A loop tryptophan, flanked by an arginine and a lysine, was the most distinctive residue of the site on the target, a SET domain-containing protein-lysine N-methyltransferase from Ignavibacteriota. The binder was an 89-residue helical minibinder. All structures and binding effects described here were computed, and only experiments could confirm them.

Target sequence: MKSLDKGWEDKFVIKKSKIKGAGKGVFATKEIKKGEHIGYYTGKAIKAKQLDKEPYISSLFILQITKNHFIYGEGKESNFVSFINHSNKPNAELIVSTRWKTGRIAAIRKIKPGEEIFYNYSDGYWKALEKTPG

Starting binder sequence: QPPPPPNASDPESKAWLENGPQFDSPEEGLEILQDMVEFGDLSAESLQNIIDILKDMAEHIELMGGDPELMAEAQRLLEEVERMFEAAQ

The two are predicted to dock like this:
């Protein structure tokens, strides 16, 4: 169970993003096939009532699975997937399972070694940023 | 580090989750589904729903490390339910 995406370092590395101002990002070090699983977004499970309090209210690392199930993608329970950045021209996608309460990233096309991994963040994320301007 | 996106739910996935048995792990799910198959009075619609759940479970087992005993159990139950569904047509 705690072996989710064990060995991810064989295919991925975290380093400075090619997107100006985005900090770090995730890059492929080997070829990733279309449809291939990249990793689960891991972290502490949070209910909606907890989002109004620290550390969650000010966190930029909250993944929503359902209306009342979120994953807090910071700290020791988080993993490399939290560093994957957004693009309007992504090479990966977020796949959500409400049954298993998981979010995972999978490639939507072949990804070459050296490419940065991106997926498209949803409208809900951007609307939340509008309500909490920084 | 950009924030993670909110969930964009798939309506078809929600329908079978809301109508099917609830469980938090493949081990628990297989126990529940096995009991339903053994003792339930299952319609063709219920059998199709169980098939969909077992296929989703098998994918989940594979991605979580591919426990071969658990996968074999899921596949055996899937094959049994597929036979029952065929018989119920």
């Amino acid at each position: 169970m705690k072996s989710l995406d064990k060995g991810w370092e064989d295919k991925f590395v975290i380093k400075k993003s090619k997107i100006k101002g985005a900090g770090k990002g995730v890059f492929a070090t080997k070829e990733i096939k279309k449809g291939e699983h990249i990793g689960y977004y891991t972290g502490k499970a949070i209910k909606a009532k907890q989002l109004d309090k620290e550390p969650y209210i000010s966190s930029l690392f909250i993944l929503q699975i359902t209306k009342n199930h979120f994953i807090y993608g910071e700290g020791k329970e988080s993993n490399f997937v939290s560093f994957i950045n957004h693009s309007n021209k992504p090479n990966a996608e977020l796949i959500v399972s409400t049954r298993w309460k998981t979010g995972r990233i999978a490639a939507i096309r072949k990804i070459k070694p050296g490419e940065e991994i991106f997926y498209n963040y949803s409208d809900g994320y951007w609307k939340a940023l509008e309500k909490t301007p920084g | 580090q950009p924030p993670p996106p909110p969930n964009a739910s798939d309506p078809e996935s929600k329908a079978w989750l809301e109508n099917g048995p609830q469980f938090d792990s493949p081990e628990e799910g297989l126990e529940i589904l096995q009991d339903m198959v053994e003792f339930g009075d299952l319609s063709a619609e219920s059998l199709q729903n169980i098939i969909d759940i077992l296929k989703d479970m098998a994918e989940h087992i594979e991605l979580m490390g591919g426990d071969p005993e658990l996968m074999a159990e899921a596949q055996r139950l899937l094959e049994e339910v597929e036979r029952m569904f065929e018989a119920a047509q």

The starting binder met the target's Arg99, Trp100 and Lys101 mainly through a loop (Pro21, Phe23, Asp24), Pro26 of helix 2, and helix 3 (Ile53, Asp56, Met57, His60). Further along helix 3, Leu63 and Met64 reached the area around target Tyr40. All substitutions were in the binder, each variant was built on the running best, and only improvements were carried forward.

The L17A/F23P variant was predicted to be a worse binder than the starting design. Leu17 in helix 1 had rested on target Thr98, and Phe23 on Arg99 and Trp100. The variant could not be placed reliably, perhaps because both substitutions removed nonpolar surface.

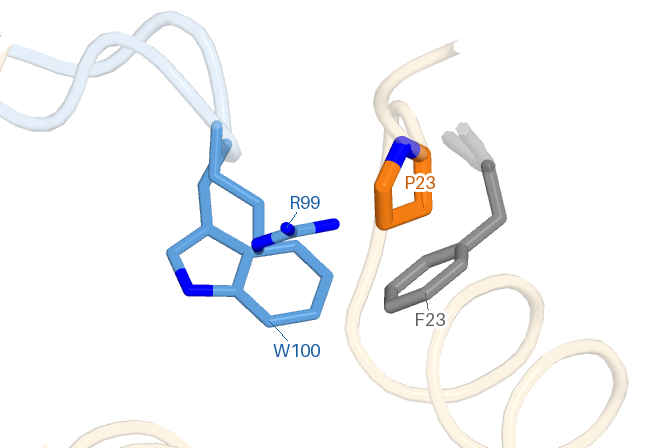
F23P beside target Arg99 and Trp100, overlaid on the earlier pose, with the old side chain gray, the new one orange and target residues blue. These views use one predicted model apiece and draw its polar contacts as dashes; the description keeps to bonds found in a majority of the models.

P11S/S13I/F85H yielded a binder expected to grip the target far more firmly, and it became the running best. These positions, in helices 1 and 4, made no steady target contact before or after, so their contacts did not explain the gain. The pose changed, however, and binder Asp56 now formed a salt bridge with target Arg99.

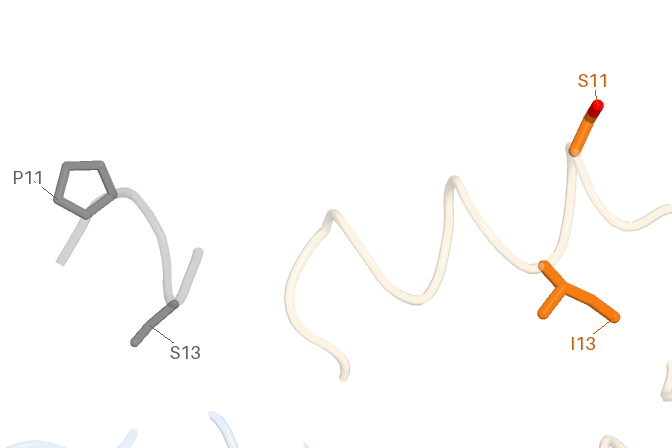
S13I and P11S, with the old binder overlaid on the new pose and no target residue near enough to draw.

With Q22H/P26F/H60I, binding was expected to decrease sharply. Loop residue Gln22 had only grazed target Thr66, Thr98, Arg99 and Lys101, whereas Pro26 and His60 had both packed against Trp100. No dependable pose emerged, possibly because the pocket around the tryptophan had been reshaped at both positions.

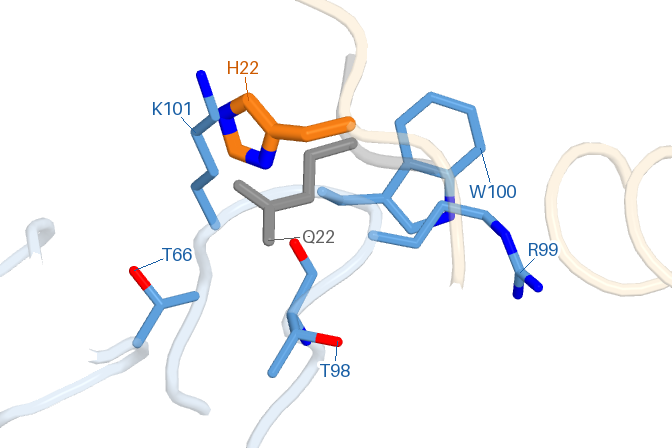
Q22H near target Thr66 and Thr98 to Lys101, overlaid on the earlier pose.

In terms of predicted binding, D56S/L63Y was a large step backward. Ser56 kept the hydrogen bond to target Trp100 but lost the salt bridge to Arg99. Tyr63 lay against His37, Tyr40 and Arg104, as leucine had. The missing charge was a plausible cause, although the bulkier ring may also have fitted less well.

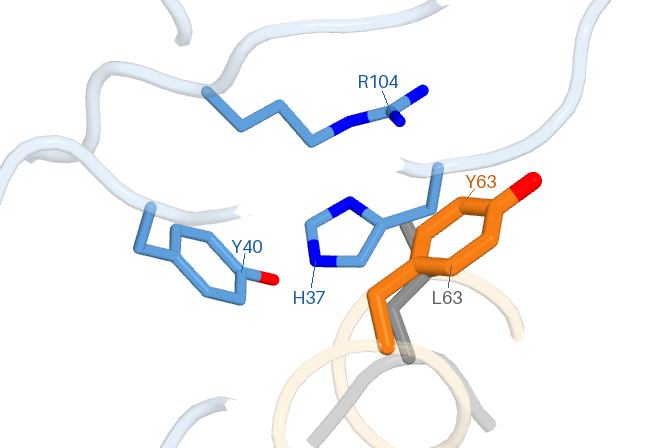
L63Y beside target His37, Tyr40 and Arg104.

The Q22E/F23L/M57I variant looked like a worse binder in the prediction. Glu22 packed against target Lys101, Leu23 preserved the backbone hydrogen bond to Arg99 and the packing on Arg99 and Trp100, and Ile57 still touched Trp100. Binder Met64 also regained contact with Tyr40. No lost contact explained the decline, though branched side chains may have matched the flat indole less closely.

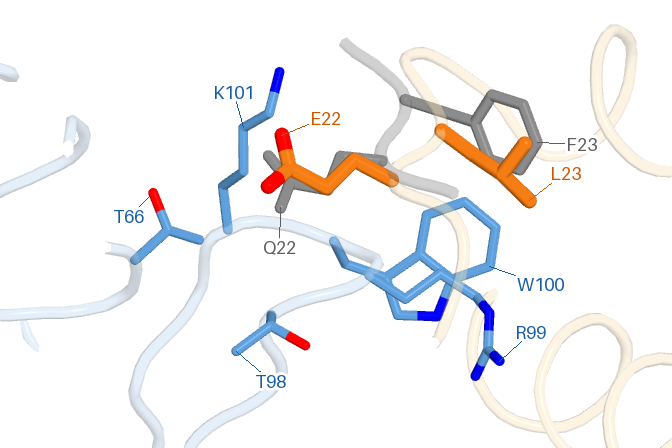
F23L and Q22E near target Thr66 and Thr98 to Lys101.

P21Q/D56Y/L63W gave a binder predicted to hold the target far less firmly. Pro21 had only brushed target Arg99, but Asp56 had bonded to both Arg99 and Trp100, and Leu63 had sat on the strands bearing His37, Tyr40 and Arg104. The binder's position became uncertain, consistent with a lost charge pair or crowding by the new rings.

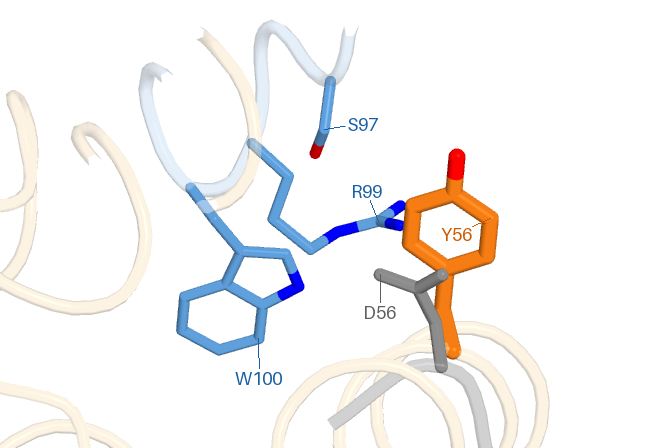
D56Y near target Ser97, Arg99 and Trp100, overlaid on the earlier pose.

With P6A/P26A, binding was expected to increase, and this variant became the running best. Loop position 6 had no steady target contact as either residue. Ala26 touched target Trp100 only lightly where proline had packed against it, while binder Met64 gained packing on Tyr40. A smaller residue may have let the binder settle differently, but neither substitution was tested alone.

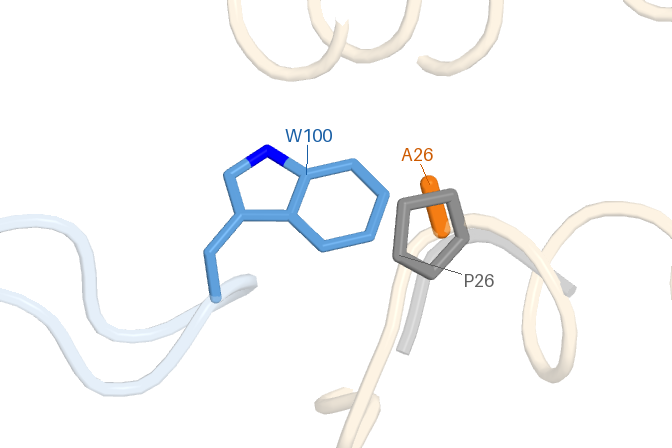
P26A beside target Trp100.

D24T/I53W was a major setback for predicted binding. Asp24 had formed a salt bridge with target Lys101, and Ile53 had packed against Arg99. The variant had no reliable pose. Threonine could not supply the negative charge, and tryptophan may have been too large beside the arginine.

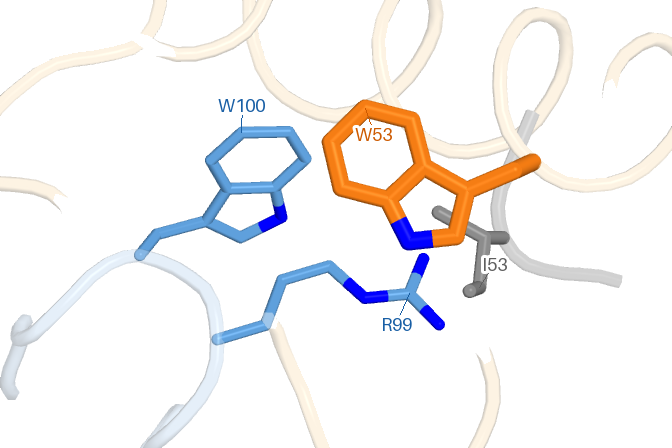
I53W near target Arg99 and Trp100.

The Q22E/F23S variant was modelled as a far worse binder. Position 22 had been marginal, whereas Phe23 had covered target Arg99 and Trp100, and no trustworthy pose remained. Since Glu22 had earlier been compatible with a pose alongside Leu23, the small, polar serine was the likelier cause.

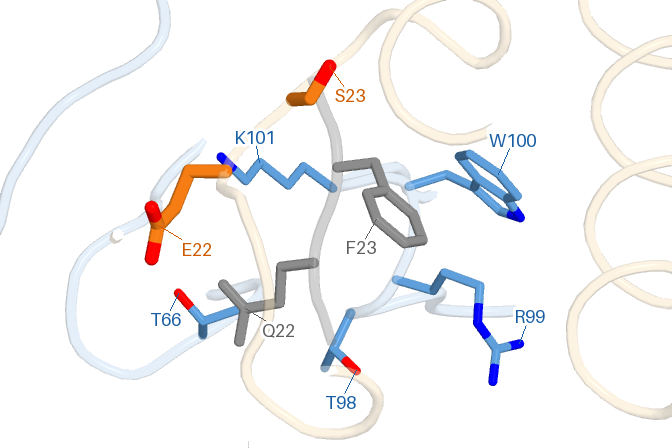
F23S and Q22E near target Thr66 and Thr98 to Lys101, overlaid on the earlier pose.

A26Y/D56F produced a binder expected to grip far more weakly. Aromatic rings replaced both the alanine at the edge of target Trp100 and the aspartate bonded to Arg99 and Trp100. The complex could not be modelled with confidence. Phenylalanine could reproduce neither polar bond, and tyrosine may have added crowding.

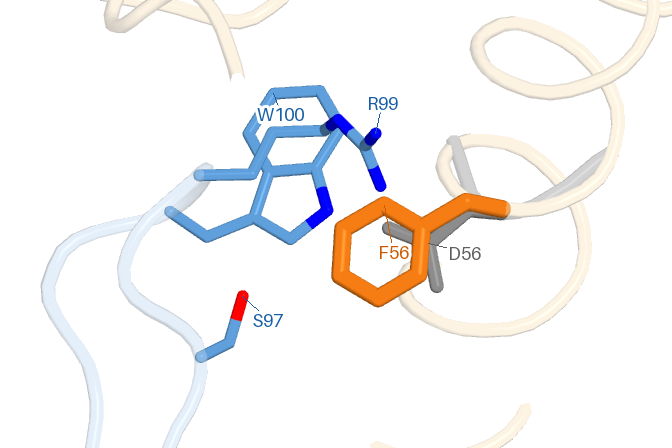
D56F near target Ser97, Arg99 and Trp100, overlaid on the earlier pose.

With P21V/I53A/H60L, binding was expected to fall steeply. Pro21 had grazed target Arg99, Ile53 had packed against it, and His60 had lain against Trp100. No convincing placement was found. Alanine probably left the arginine less supported, while leucine lacked histidine's flat, polar ring.

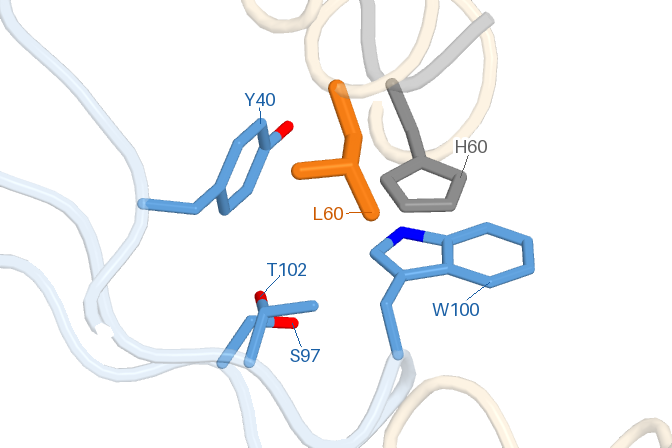
H60L near target Tyr40, Ser97, Trp100 and Thr102, overlaid on the earlier pose.

For predicted binding, Q22L/F23M/I53L was a large step backward. Besides the lightly engaged Gln22, it altered Phe23 and Ile53, which both packed on target Arg99. The pose became unreliable although both remained nonpolar, suggesting that shape mattered here as well as hydrophobicity.

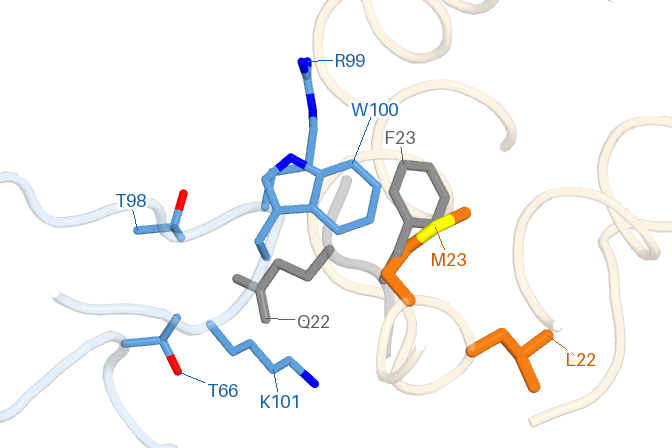
F23M and Q22L near target Thr66 and Thr98 to Lys101.

The F23Q/H60V/L63Y variant appeared far worse as a modelled binder. It removed the Phe23 and His60 rings from around target Trp100 and enlarged the residue facing His37, Tyr40 and Arg104. No pose was well supported, plausibly because glutamine and valine enclosed the indole poorly.

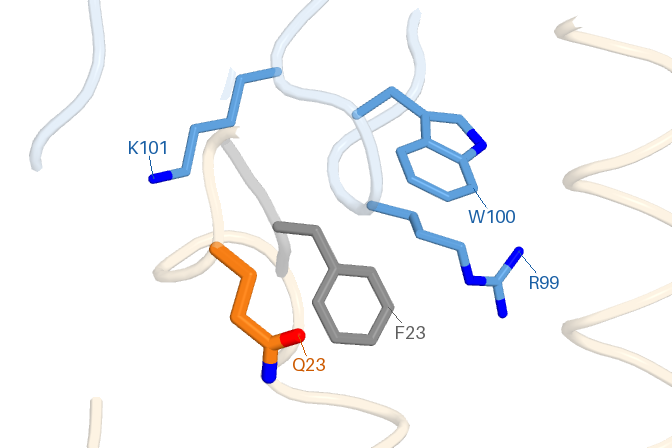
F23Q near target Arg99, Trp100 and Lys101, overlaid on the earlier pose.

E59L/H60E/L63A yielded a binder with a much looser predicted grip. In helix 3, Glu59 had just reached target Arg104, His60 had packed on Trp100, and Leu63 had covered the neighbouring strands. The binder lacked a dependable placement, perhaps because a charge now faced the indole and alanine was too short to reach the strands.

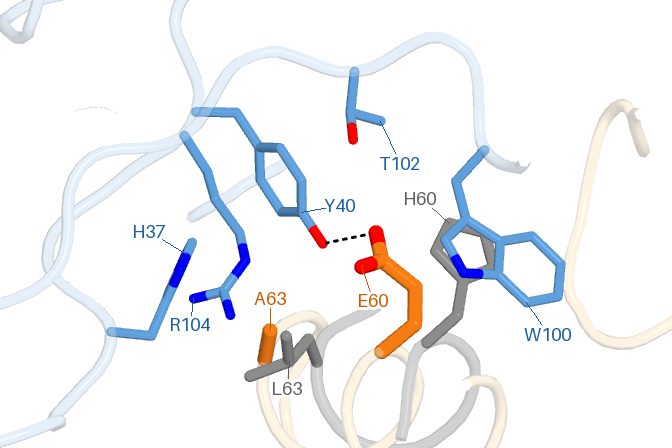
L63A and H60E near target His37, Tyr40, Trp100, Thr102 and Arg104.

With P21Q/A26L/E59M, binding was expected to drop markedly. Gln21 gained a hydrogen bond to target Arg99 and Leu26 packed on Trp100, while Met59 lost glutamate's slight contact with Arg104. The added contacts thus brought no net benefit. Possible costs included a more flexible loop without proline and the removal of an acid near the arginine.

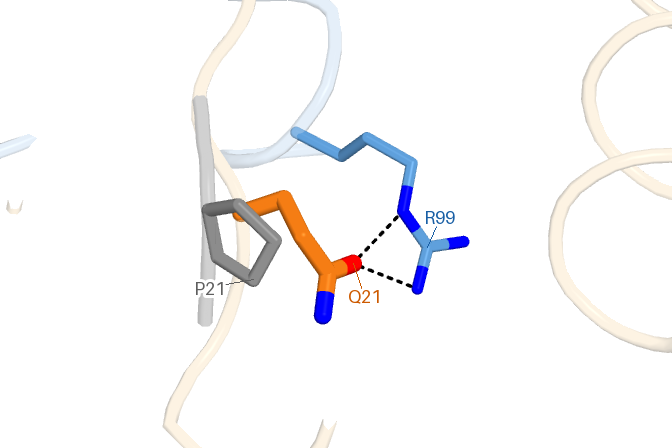
P21Q beside target Arg99.

F23L/E59Q/M64V was a substantial loss in computed binding. It removed the ring on target Arg99 and Trp100, neutralized the residue near Arg104, and shortened the side chain packed on Leu4 and Tyr40. The pose was left uncertain. Leu23 had retained its contacts in an earlier variant, so the other substitutions may have contributed.

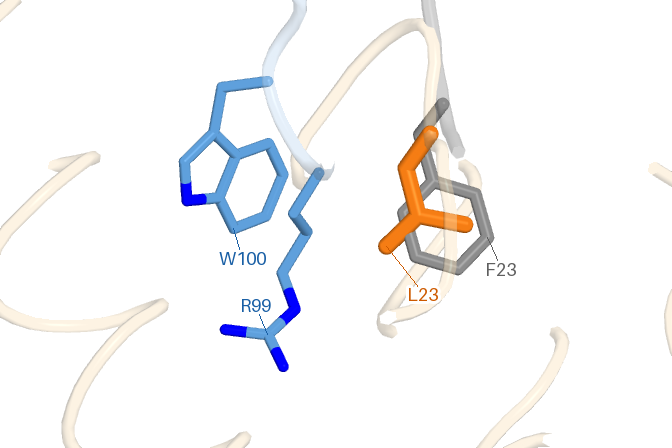
F23L beside target Arg99 and Trp100.

The G29A/G40A/P68K variant was predicted to be a better binder and became the running best. Gly29 in helix 2 had made no steady contact, whereas Ala29 packed against target Trp100. Binder positions 40, in a loop, and 68, in helix 4, stayed off the interface. The new methyl group may have filled a gap beside the indole and steadied the helix, although its effect was not isolated.

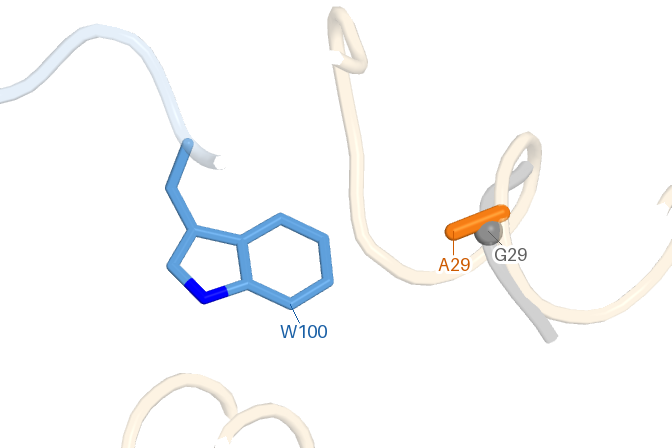
G29A beside target Trp100.

Q22Y/F23I/L63V gave a binder expected to hold on far less firmly. It enlarged the marginal position 22 and put β-branched residues where Phe23 had met target Arg99 and Trp100 and where Leu63 had met the strands. No reliable pose resulted, possibly because neither replacement reached as far.

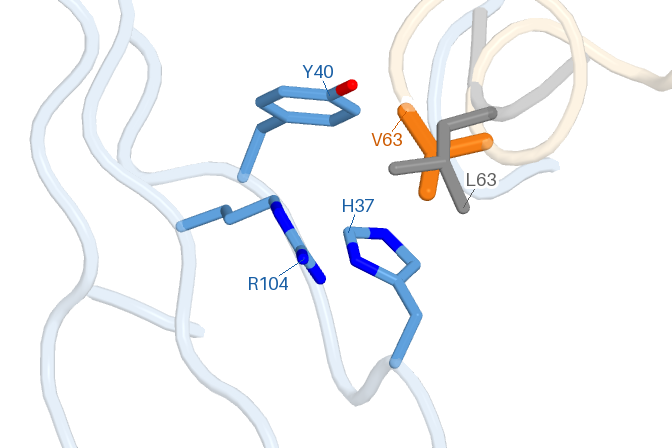
L63V near target His37, Tyr40 and Arg104.

With A26G/D56L, binding was expected to decrease greatly. Glycine removed the methyl group that had brushed target Trp100, and leucine could form neither of Asp56's bonds to Arg99 and Trp100. The binder could not be positioned confidently, in keeping with the poor outcomes of the other variants lacking this aspartate.

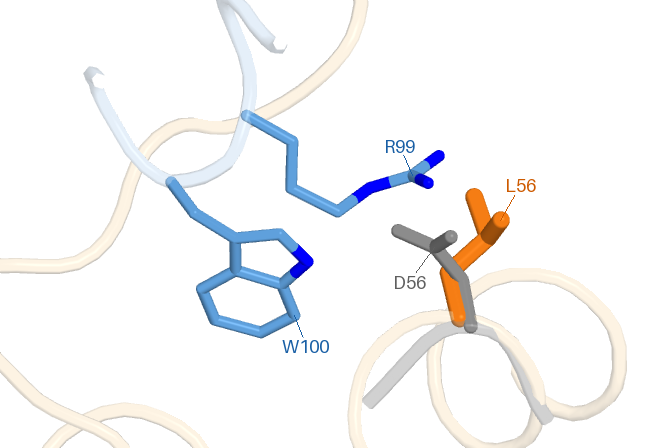
D56L near target Arg99 and Trp100, overlaid on the earlier pose.

The overall best design carried P6A, P11S, S13I, P26A, G29A, G40A, P68K and F85H. It was predicted to bind far better than the starting design, with a confidently modelled interface.

Final binder sequence: QPPPPANASDSEIKAWLENGPQFDSAEEALEILQDMVEFADLSAESLQNIIDILKDMAEHIELMGGDKELMAEAQRLLEEVERMHEAAQ

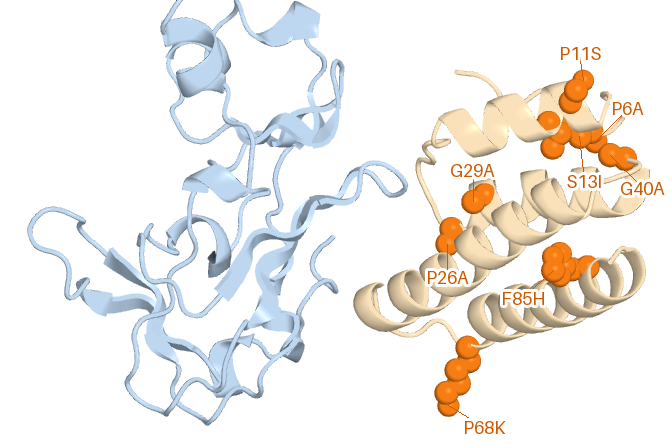
The final complex, with the target pale blue, the binder pale orange and side chains differing from the start as orange spheres.

Overall, the predictions favored a close-fitting pocket for target Trp100, built from an aromatic Phe23, a small Ala29, a flexible Met57 and the ring of His60, with alanine at position 26 on its rim. They favored acids facing the flanking basic residues: Asp24 for Lys101, and Asp56 for Arg99 with a hydrogen bond to Trp100. Arg99 was also held by the nonpolar Ile53 and by the ring and backbone of Phe23. On the adjoining surface, medium-sized nonpolar side chains were preferred, with Leu63 against His37, Tyr40 and Arg104, and Met64 against Leu4 and Tyr40.

The changes to avoid, according to the predictions, were loss of either aspartate, replacement of the Phe23 or His60 rings, bulky residues at position 26, and resizing of Ile53 or Leu63. Because substitutions always came in groups, these preferences remained inferences. The predicted gains all came from variants that left these main contact residues intact and altered the rim of the site or positions away from it.